# Substitutions in a minibinder against a DUF2513 protein

## The starting design

The starting design was a 77-residue minibinder that laid two helices against the strands and neighbouring loops of its target, a DUF2513 domain-containing protein from Bacillota. All structures and binding effects described here were computed, not measured.

Target sequence: MKLNINCVRDTLIALENMSSLEDGLTPKYLSIEDFENNQNTSKYSKKEIVYTLKKLKEGGLIIANFQYADNELYMATITELTYEGHQYLETISNSKIFDMAMNKLDELGSGVTLDILKALCTKLLKEKLGL

Starting binder sequence: SNIKTLTADQLELVLARADAAYPDDPVVQMFRRDFVRFARKKGGIAAEDVIRAHANFMRDNGLPGPDMTRADLDFLQ

The two are predicted to dock like this:
């Protein structure tokens, strides 16, 4: 299964929005179902959401735990973006820059990693700002 | 204990006893609900998988306490 960078961006936005503590004091543990029902991520299959969450955890961008029995995932808890996750989302959040990055990656036929996407968005943003 | 597999109902009893120290912890409540649901969907679960999954869950969530052992299943007999 390949990383879907639209799903990456939409998942990070969804997590940022859902992890806010309205009342301030009670930790909120998000499930896979919360992402299946979220407006930003409901268009993706459960399989794609789970794959994306796993890659975001492996990349150090989110706090999450995945629980297995009989080699099968039965539960996940997703809590928040990490510091690096917030920085990453800010880098890829501008939709114009993100769309430009997508077009360049498609044009080159390149495989996508989280690091390559961030580097490309950073470069494109610097070009737009004349830095 | 010689129990090889637990039914979902047996698992629910085991987890209620093992996690009695955490009656109001939301992540423990999620774990008990989801793990029992998983066992029910599968038609049961191996005792060794229960012991391993419980230890992994407790460790991953920073919850103190001794690991579950086969002795914790003895009351089912």
């Amino acid at each position: 299964m390949k990383l879907n960078i639209n799903c990456v961006r939409d998942t990070l936005i969804a997590l940022e929005n859902m992890s806010s503590l309205e009342d301030g004091l009670t930790p909120k543990y998000l499930s896979i179902e919360d992402f299946e029902n979220n407006q930003n991520t409901s268009k993706y299959s459960k399989k794609e959401i789970v794959y994306t969450l796993k890659k975001l955890k492996e990349g150090g961008l989110i706090i999450a735990n995945f629980q297995y029995a009989d080699n099968e995932l039965y539960m996940a808890t997703i809590t928040e973006l990490t510091y690096e996750g917030h920085q990453y989302l800010e880098t890829i959040s501008n939709s114009k820059i993100f769309d430009m990055a997508m077009n360049k990656l498609d044009e080159l036929g390149s495989g996508v990693t989280l690091d390559i996407l961030k580097a490309l968005c950073t470069k494109l943003l610097k070009e737009k700002l004349g830095l | 204990s010689n129990i090889k597999t637990l039914t979902a109902d047996q698992l629910e009893l085991v987890l209620a006893r093992a996690d009695a120290a955490y009656p109001d912890d939301p992540v423990v409540q999620m774990f008990r609900r989801d793990f029992v649901r998983f066992a029910r969907k599968k038609g049961g679960i191996a005792a060794e998988d229960v012991i391993r999954a419980h230890a992994n869950f407790m460790r991953d969530n920073g919850l103190p306490g001794p690991d579950m052992t086969r002795a914790d299943l003895d009351f089912l007999q």

Helix 2 of the binder supplied most of the nonpolar contact. Its P26 and V27 rested on target Y29, while M30, F31 and D34 gathered around target M75. Further along, F35 and F38 covered target A69 and Y74, and K42 formed a salt bridge with target E72.

Helix 3 met a more polar surface. Binder F57 lay against target Q67, binder D60 hydrogen-bonded to target N65 and Q67, and binder D49 sat near another acid, target D70.

Each mutant was made from, and compared with, the best binder so far, called the working design.

## V27→W

Binder V27, near the start of helix 2, touched target Y29. Replacing it with tryptophan made the predicted interaction much weaker than in the starting design. The mutant could not be placed on the target with confidence, so no new contacts could be assigned. The large indole probably did not fit a space suited to valine.

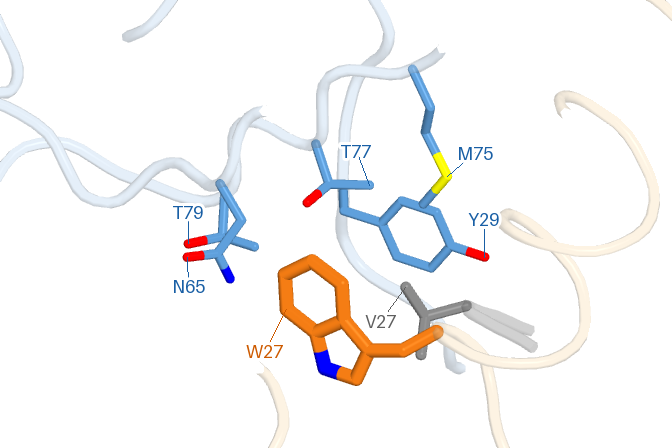
V27→W, with the old side chain in gray, the new one in orange, and target Y29, N65, M75, T77 and T79 in blue. Each close-up shows one of several predicted models, with close polar atoms joined by dashes; a bond that most other predictions lack is treated as absent in the text.

## D34→R

Binder D34, midway along helix 2, lay against target M75. Carrying arginine there, the binder was about unchanged in predicted binding, and the substitution was not kept. R34 still touched target M75, although binder F35 lost contact with target A69. The sign of the charge at position 34 seemed to matter little.

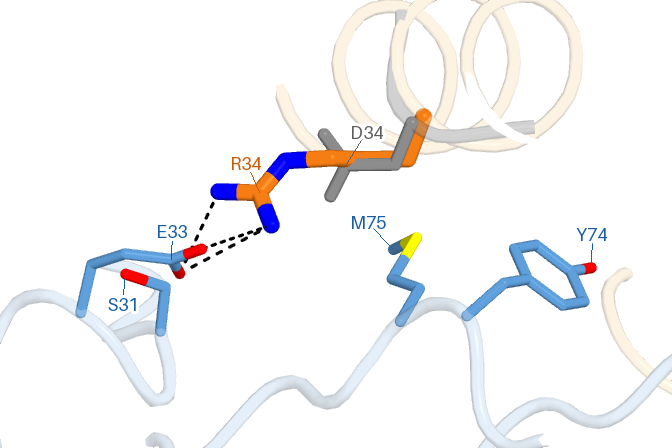
D34→R with target S31, E33, Y74 and M75.

## D49→K

On helix 3, D49→K put a positive charge where a negative one had faced target D70. The mutant was flagged for a predicted loss of affinity. K49 did reach target D70 and form a salt bridge, while binder F35 slipped off target A69. That lost packing hardly explained the result, since D34→R had shown it too. A surface salt bridge can be worth little, because both charges give up favorable contact with water to form it.

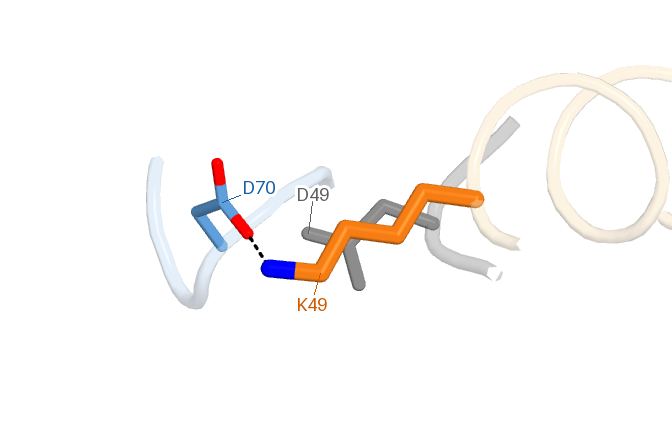
D49→K beside target D70.

## F38→E

Binder F38, late in helix 2, spread its ring over target A69, E72 and Y74. Relative to the working design, glutamate there made the computed interaction far weaker. No reliable binding arrangement emerged. The substitution probably cost twice, removing a broad nonpolar face and bringing a negative charge close to target E72.

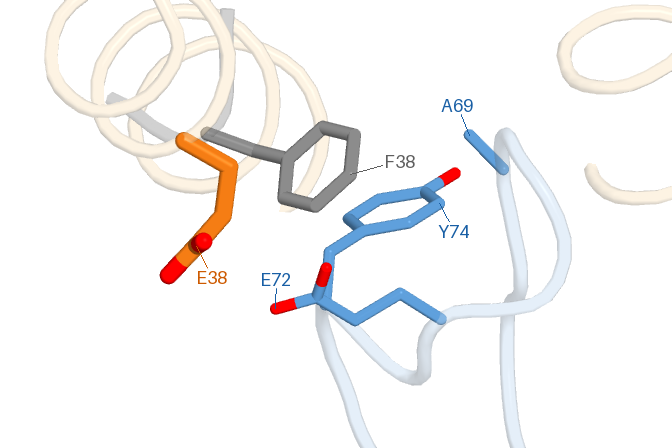
F38→E, laid onto the earlier design's pose, with target A69, E72 and Y74.

## F31→Y + D34→L

In helix 2, F31 touched target Y74 and M75, and D34 touched the same methionine. With tyrosine and leucine in their places, the binder was impaired in predicted binding. Both new residues kept the old partners, so the contacts offered no explanation. The tyrosine hydroxyl may have been awkward in a nonpolar site, but neither substitution was tried alone.

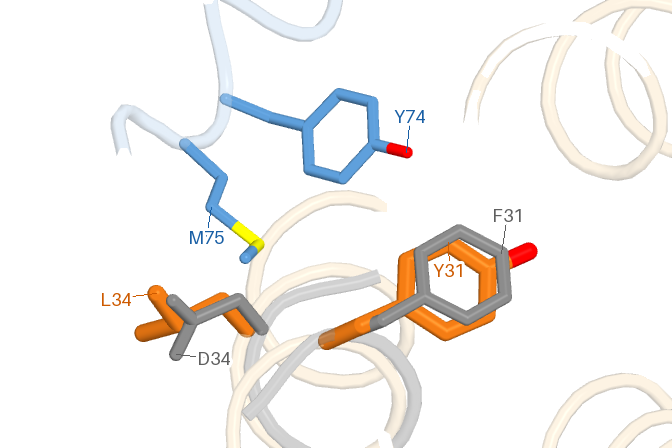
F31→Y + D34→L with target Y74 and M75.

## P23→A + F31→L

Binder P23, in the loop before helix 2, had no lasting contact with the target, whereas F31 lay on target Y74 and M75. Changing them to alanine and leucine brought a predicted gain in affinity, and this mutant became the working design.

A23 likewise made no consistent contact, and L31 kept both of the phenylalanine's partners. Leucine may have fitted more comfortably, or removing proline may have let the loop and helix settle differently. The gain could be assigned only to the pair.

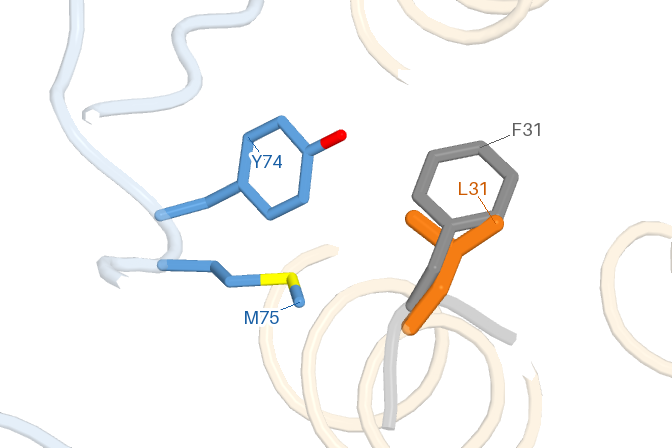
F31→L with target Y74 and M75.

## F38→I

F38→I kept a nonpolar side chain at the binder position that covered target A69, E72 and Y74. It made the predicted interaction much weaker than that of the new working design, and the model gave no dependable placement. Nonpolar character alone was apparently not enough: isoleucine branches close to the backbone and lacks the reach and flat face of a phenyl ring.

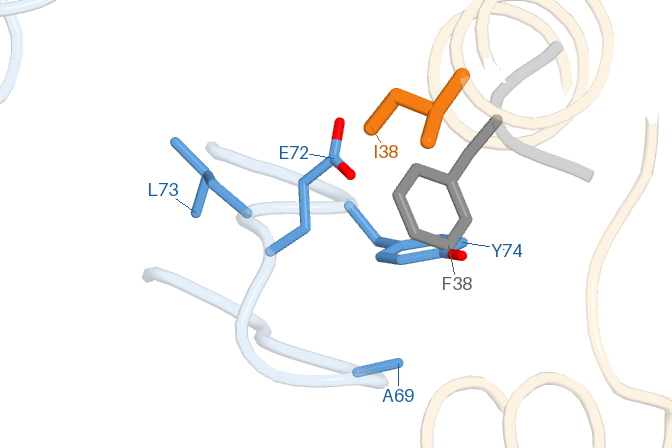
F38→I with target A69, E72, L73 and Y74.

## F35→L + A53→G

Binder F35 on helix 2 contacted target A69 and Y74, while A53 on helix 3 only grazed target Q67, Y68, A69 and Y74. Carrying leucine and glycine at these positions, the binder was severely impaired in modelled binding.

L35 held on to target Y74 but not A69, G53 brushed only target Q67, and binder F57 lost its backbone hydrogen bond to that glutamine. Both substitutions removed bulk, and glycine tends to destabilize helices, so either could have loosened the fit.

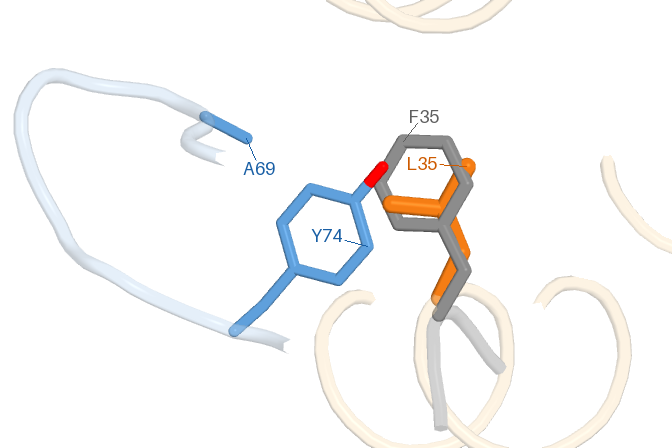
F35→L with target A69 and Y74.

## F38→R + D60→H

Arginine replaced binder F38, the ring on target A69, E72 and Y74, and histidine replaced binder D60, the hydrogen-bonding partner of target N65 and Q67. The prediction flagged a large loss of affinity, and the position of the binder became uncertain. Any attraction between arginine and target E72 evidently did not rescue the pair. Given the earlier mutants, losing F38 could have been sufficient, leaving the effect of H60 unknown.

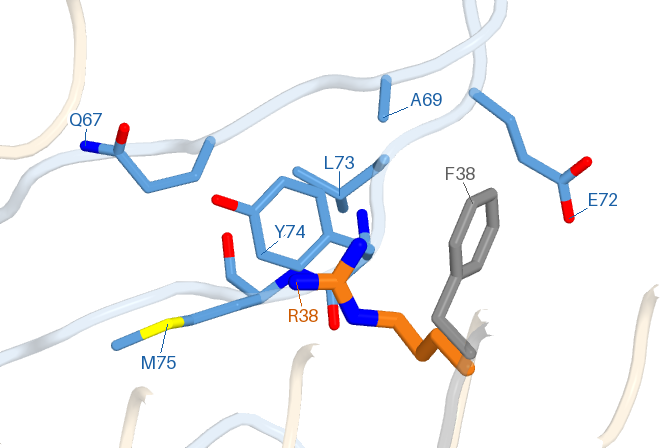
F38→R, laid onto the earlier design's pose, with target residues including A69, E72 and Y74.

## D34→S

D34→S shortened a helix 2 side chain that rested on target M75, and removed its charge. Relative to the working design, the predicted interaction was weaker. S34 still touched target M75, so no missing partner accounted for the loss. Because arginine had been tolerated, the position may have benefited from more bulk than serine offered, or from a well-hydrated charged end.

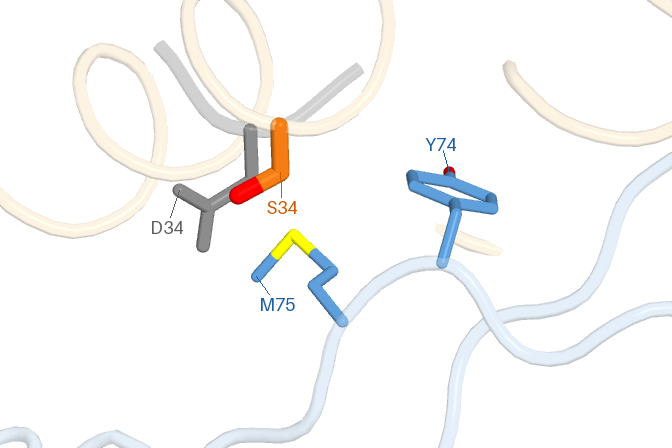
D34→S with target Y74 and M75.

## F57→Q + N61→S

On helix 3 of the working design, F57 lay against target Q67 and M75 and made a backbone hydrogen bond to the former. Binder N61 lightly touched target N65, Q67 and T77. With glutamine at 57 and serine at 61, the binder was greatly impaired in predicted binding. No trustworthy complex was obtained. Loss of the aromatic packing was a plausible cause, although the shorter residue at 61 may have contributed.

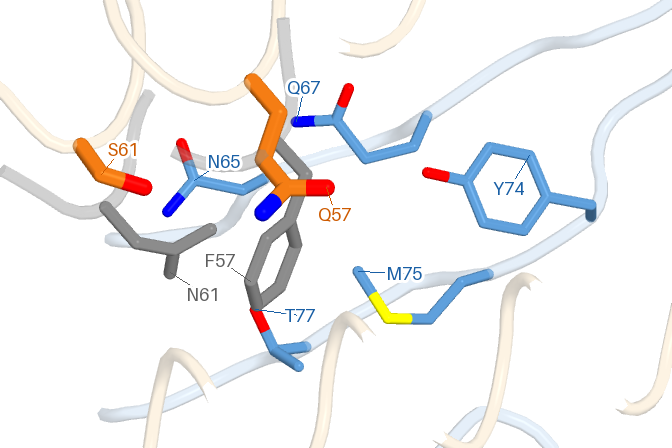
F57→Q + N61→S with target N65, Q67, Y74, M75 and T77.

## R37→N + F57→V

Asparagine replaced R37 on helix 2, which formed a salt bridge with target E33, and valine replaced binder F57 over target Q67 and M75. This pair was flagged for lower predicted affinity.

N37 had no stable contact with the target, and V57 touched target Q67 without the backbone hydrogen bond or the contact with target M75. Binder A53 now pressed on target Y74, and binder N61 hydrogen-bonded to target T77. Helix 3 may have settled closer, but these gains apparently did not repay the losses.

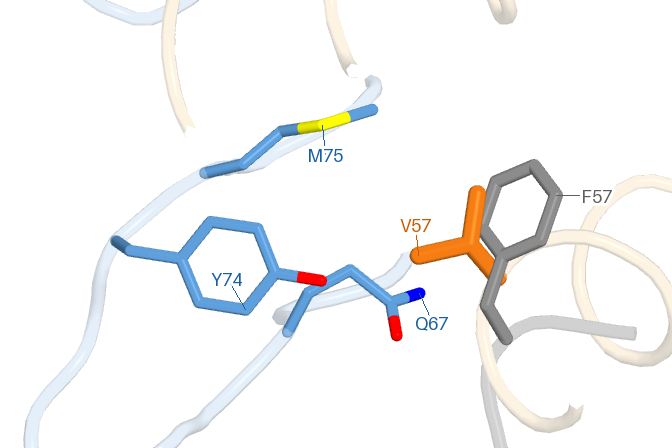
F57→V with target Q67, Y74 and M75.

## D49→E

D49→E lengthened the binder acid near target D70 by one methylene group. It made the predicted interaction stronger than in the working design and was carried forward alongside A23 and L31.

E49 lay against target A69 and D70 and hydrogen-bonded to the backbone of the latter, although the like charges remained close. The extra length probably let the carboxylate reach a backbone amide. Lysine cannot accept such a bond with its side chain, which would fit its poorer showing despite the complementary charge.

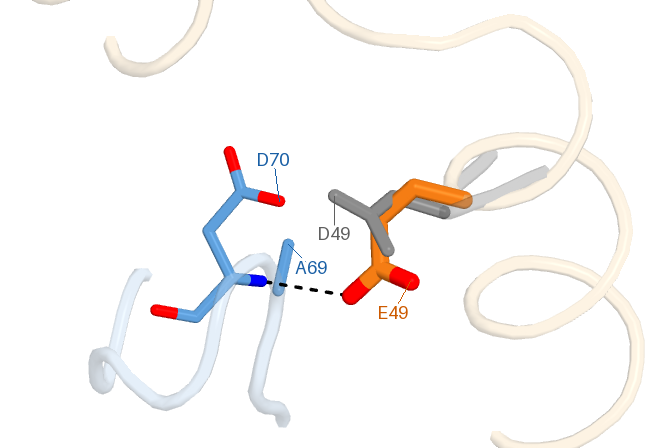
D49→E with target A69 and D70.

## D34→A + K42→H

On helix 2, D34 touched target M75 and K42 paired with target E72. Carrying alanine and histidine instead, the binder was expected to bind less well than the working design.

A34 contacted target Y74 and M75, and H42 made a hydrogen bond to target E72, whose salt bridge passed to binder K41. Elsewhere, binder M30 lost target Y29, and binder R37 lost its bridge to target E33. These scattered changes suggested a small shift of the helix, which could not be traced to either substitution alone.

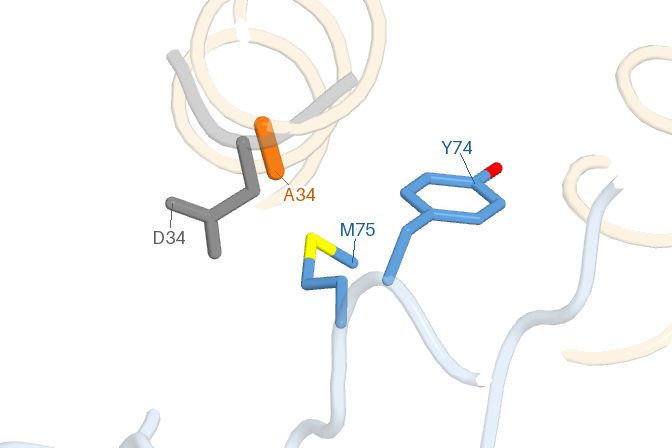
D34→A with target Y74 and M75.

## F35→H

F35→H put a smaller, more polar ring at the binder position that met target A69 and Y74. The calculation flagged a large drop in affinity and could not settle on a bound arrangement. Histidine's ring nitrogens need hydrogen-bonding partners, which this largely nonpolar patch probably could not supply.

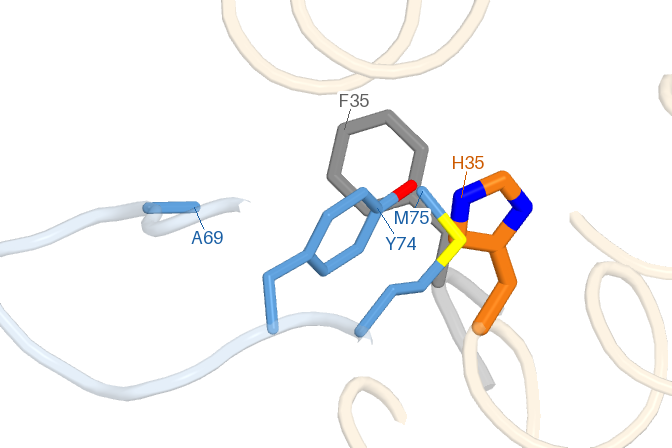
F35→H with target A69, Y74 and M75.

## M30→N

In the working design, M30 reached from helix 2 to target Y29, S31, M75 and T77. Asparagine there weakened the predicted interaction. N30 retained only a glancing contact with target M75. The long, flexible methionine had apparently filled the space between the target's loop and strand in a way that a short amide could not.

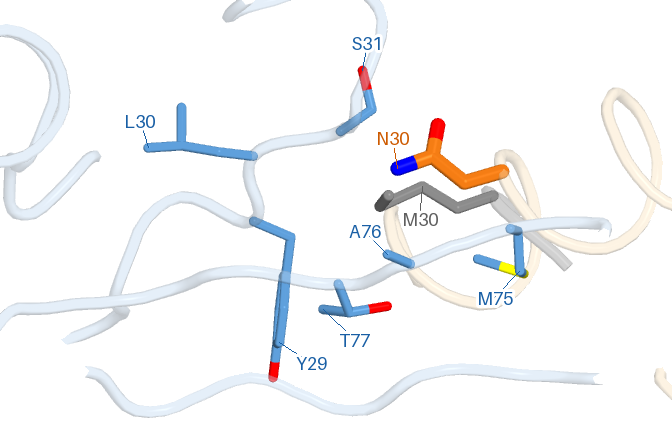
M30→N with target residues including Y29, S31, M75 and T77.

## L31→F + N61→F

L31→F restored the original binder residue over target Y74 and M75, while N61→F enlarged a helix 3 residue that only skimmed target N65, Q67 and T77. Carrying both, the binder was improved in predicted binding and became the working design.

F31 kept the same partners, and F61 rested on target Y29, N65 and T77. Binder D34 gained contact with target Y74, and binder D60 gained a hydrogen bond to target N65. In exchange, binder M30 lost target Y29, binder F35 lost target A69, and binder F57 lost its backbone hydrogen bond to target Q67. The ring at 61 plausibly covered an underused patch, but its effect was not separated from that of restoring F31.

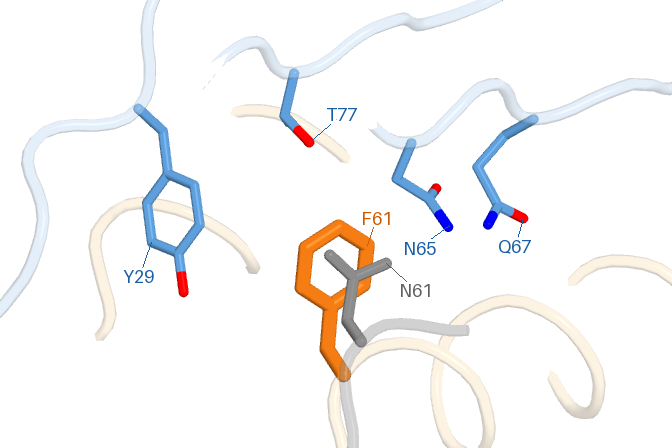
N61→F with target Y29, N65, Q67 and T77.

## F38→M + K42→A

Methionine replaced binder F38 over target A69, E72 and Y74, and alanine replaced binder K42, a salt-bridge partner of target E72. The mutant was flagged for a large predicted loss of affinity, and its placement was too uncertain to interpret. A flexible chain was probably a poor stand-in for the ring, although removing the lysine may have added to the loss.

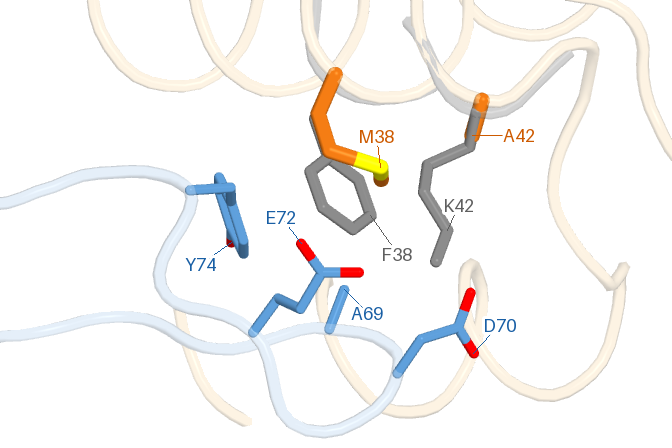
F38→M + K42→A, laid onto the earlier design's pose, with target A69, D70, E72 and Y74.

## The final design

The best design overall came from the L31→F + N61→F mutant. With position 31 back to phenylalanine, it differed from the start by P23→A + D49→E + N61→F. It was predicted to bind far better than the starting design, and its interface was modelled with confidence.

Final binder sequence: SNIKTLTADQLELVLARADAAYADDPVVQMFRRDFVRFARKKGGIAAEEVIRAHANFMRDFGLPGPDMTRADLDFLQ

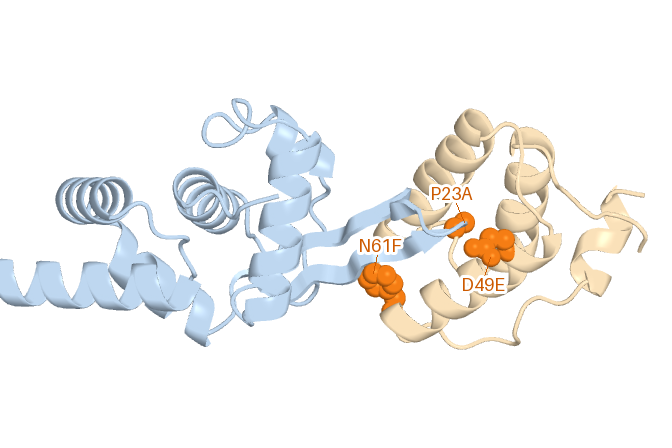
The whole final complex, with the target in pale blue, the binder in pale orange, and side chains that differ from the start as orange spheres.

## What this target wants from a binder

The predictions favored large nonpolar side chains on helix 2, facing target A69, Y74, M75 and T77. Binder F38 and F35 appeared central, since every mutant that replaced either fared much worse. Position 30 favored methionine over asparagine, while position 31 accommodated phenylalanine or leucine. Position 27 favored compact valine over tryptophan, and position 34 accepted aspartate or arginine.

On helix 3, the favored design had phenylalanine at 57, against target Q67, and at 61, against target Y29, N65 and T77, although both positions were changed only in paired substitutions. Polar contacts bordered this packing. Binder E49 and R52 hydrogen-bonded to the target backbone at D70 and Y68, binder D60 bonded to target N65 and Q67, and binder K41 and K42 paired with target E72.

The predictions argued against replacing the rings at binder positions 35, 38 and 57 with polar or aliphatic side chains, crowding position 27, or shortening positions 30 and 34. They also argued against choosing residues by charge alone: opposite target D70, they favored a glutamate that reached the backbone over a lysine that made a salt bridge.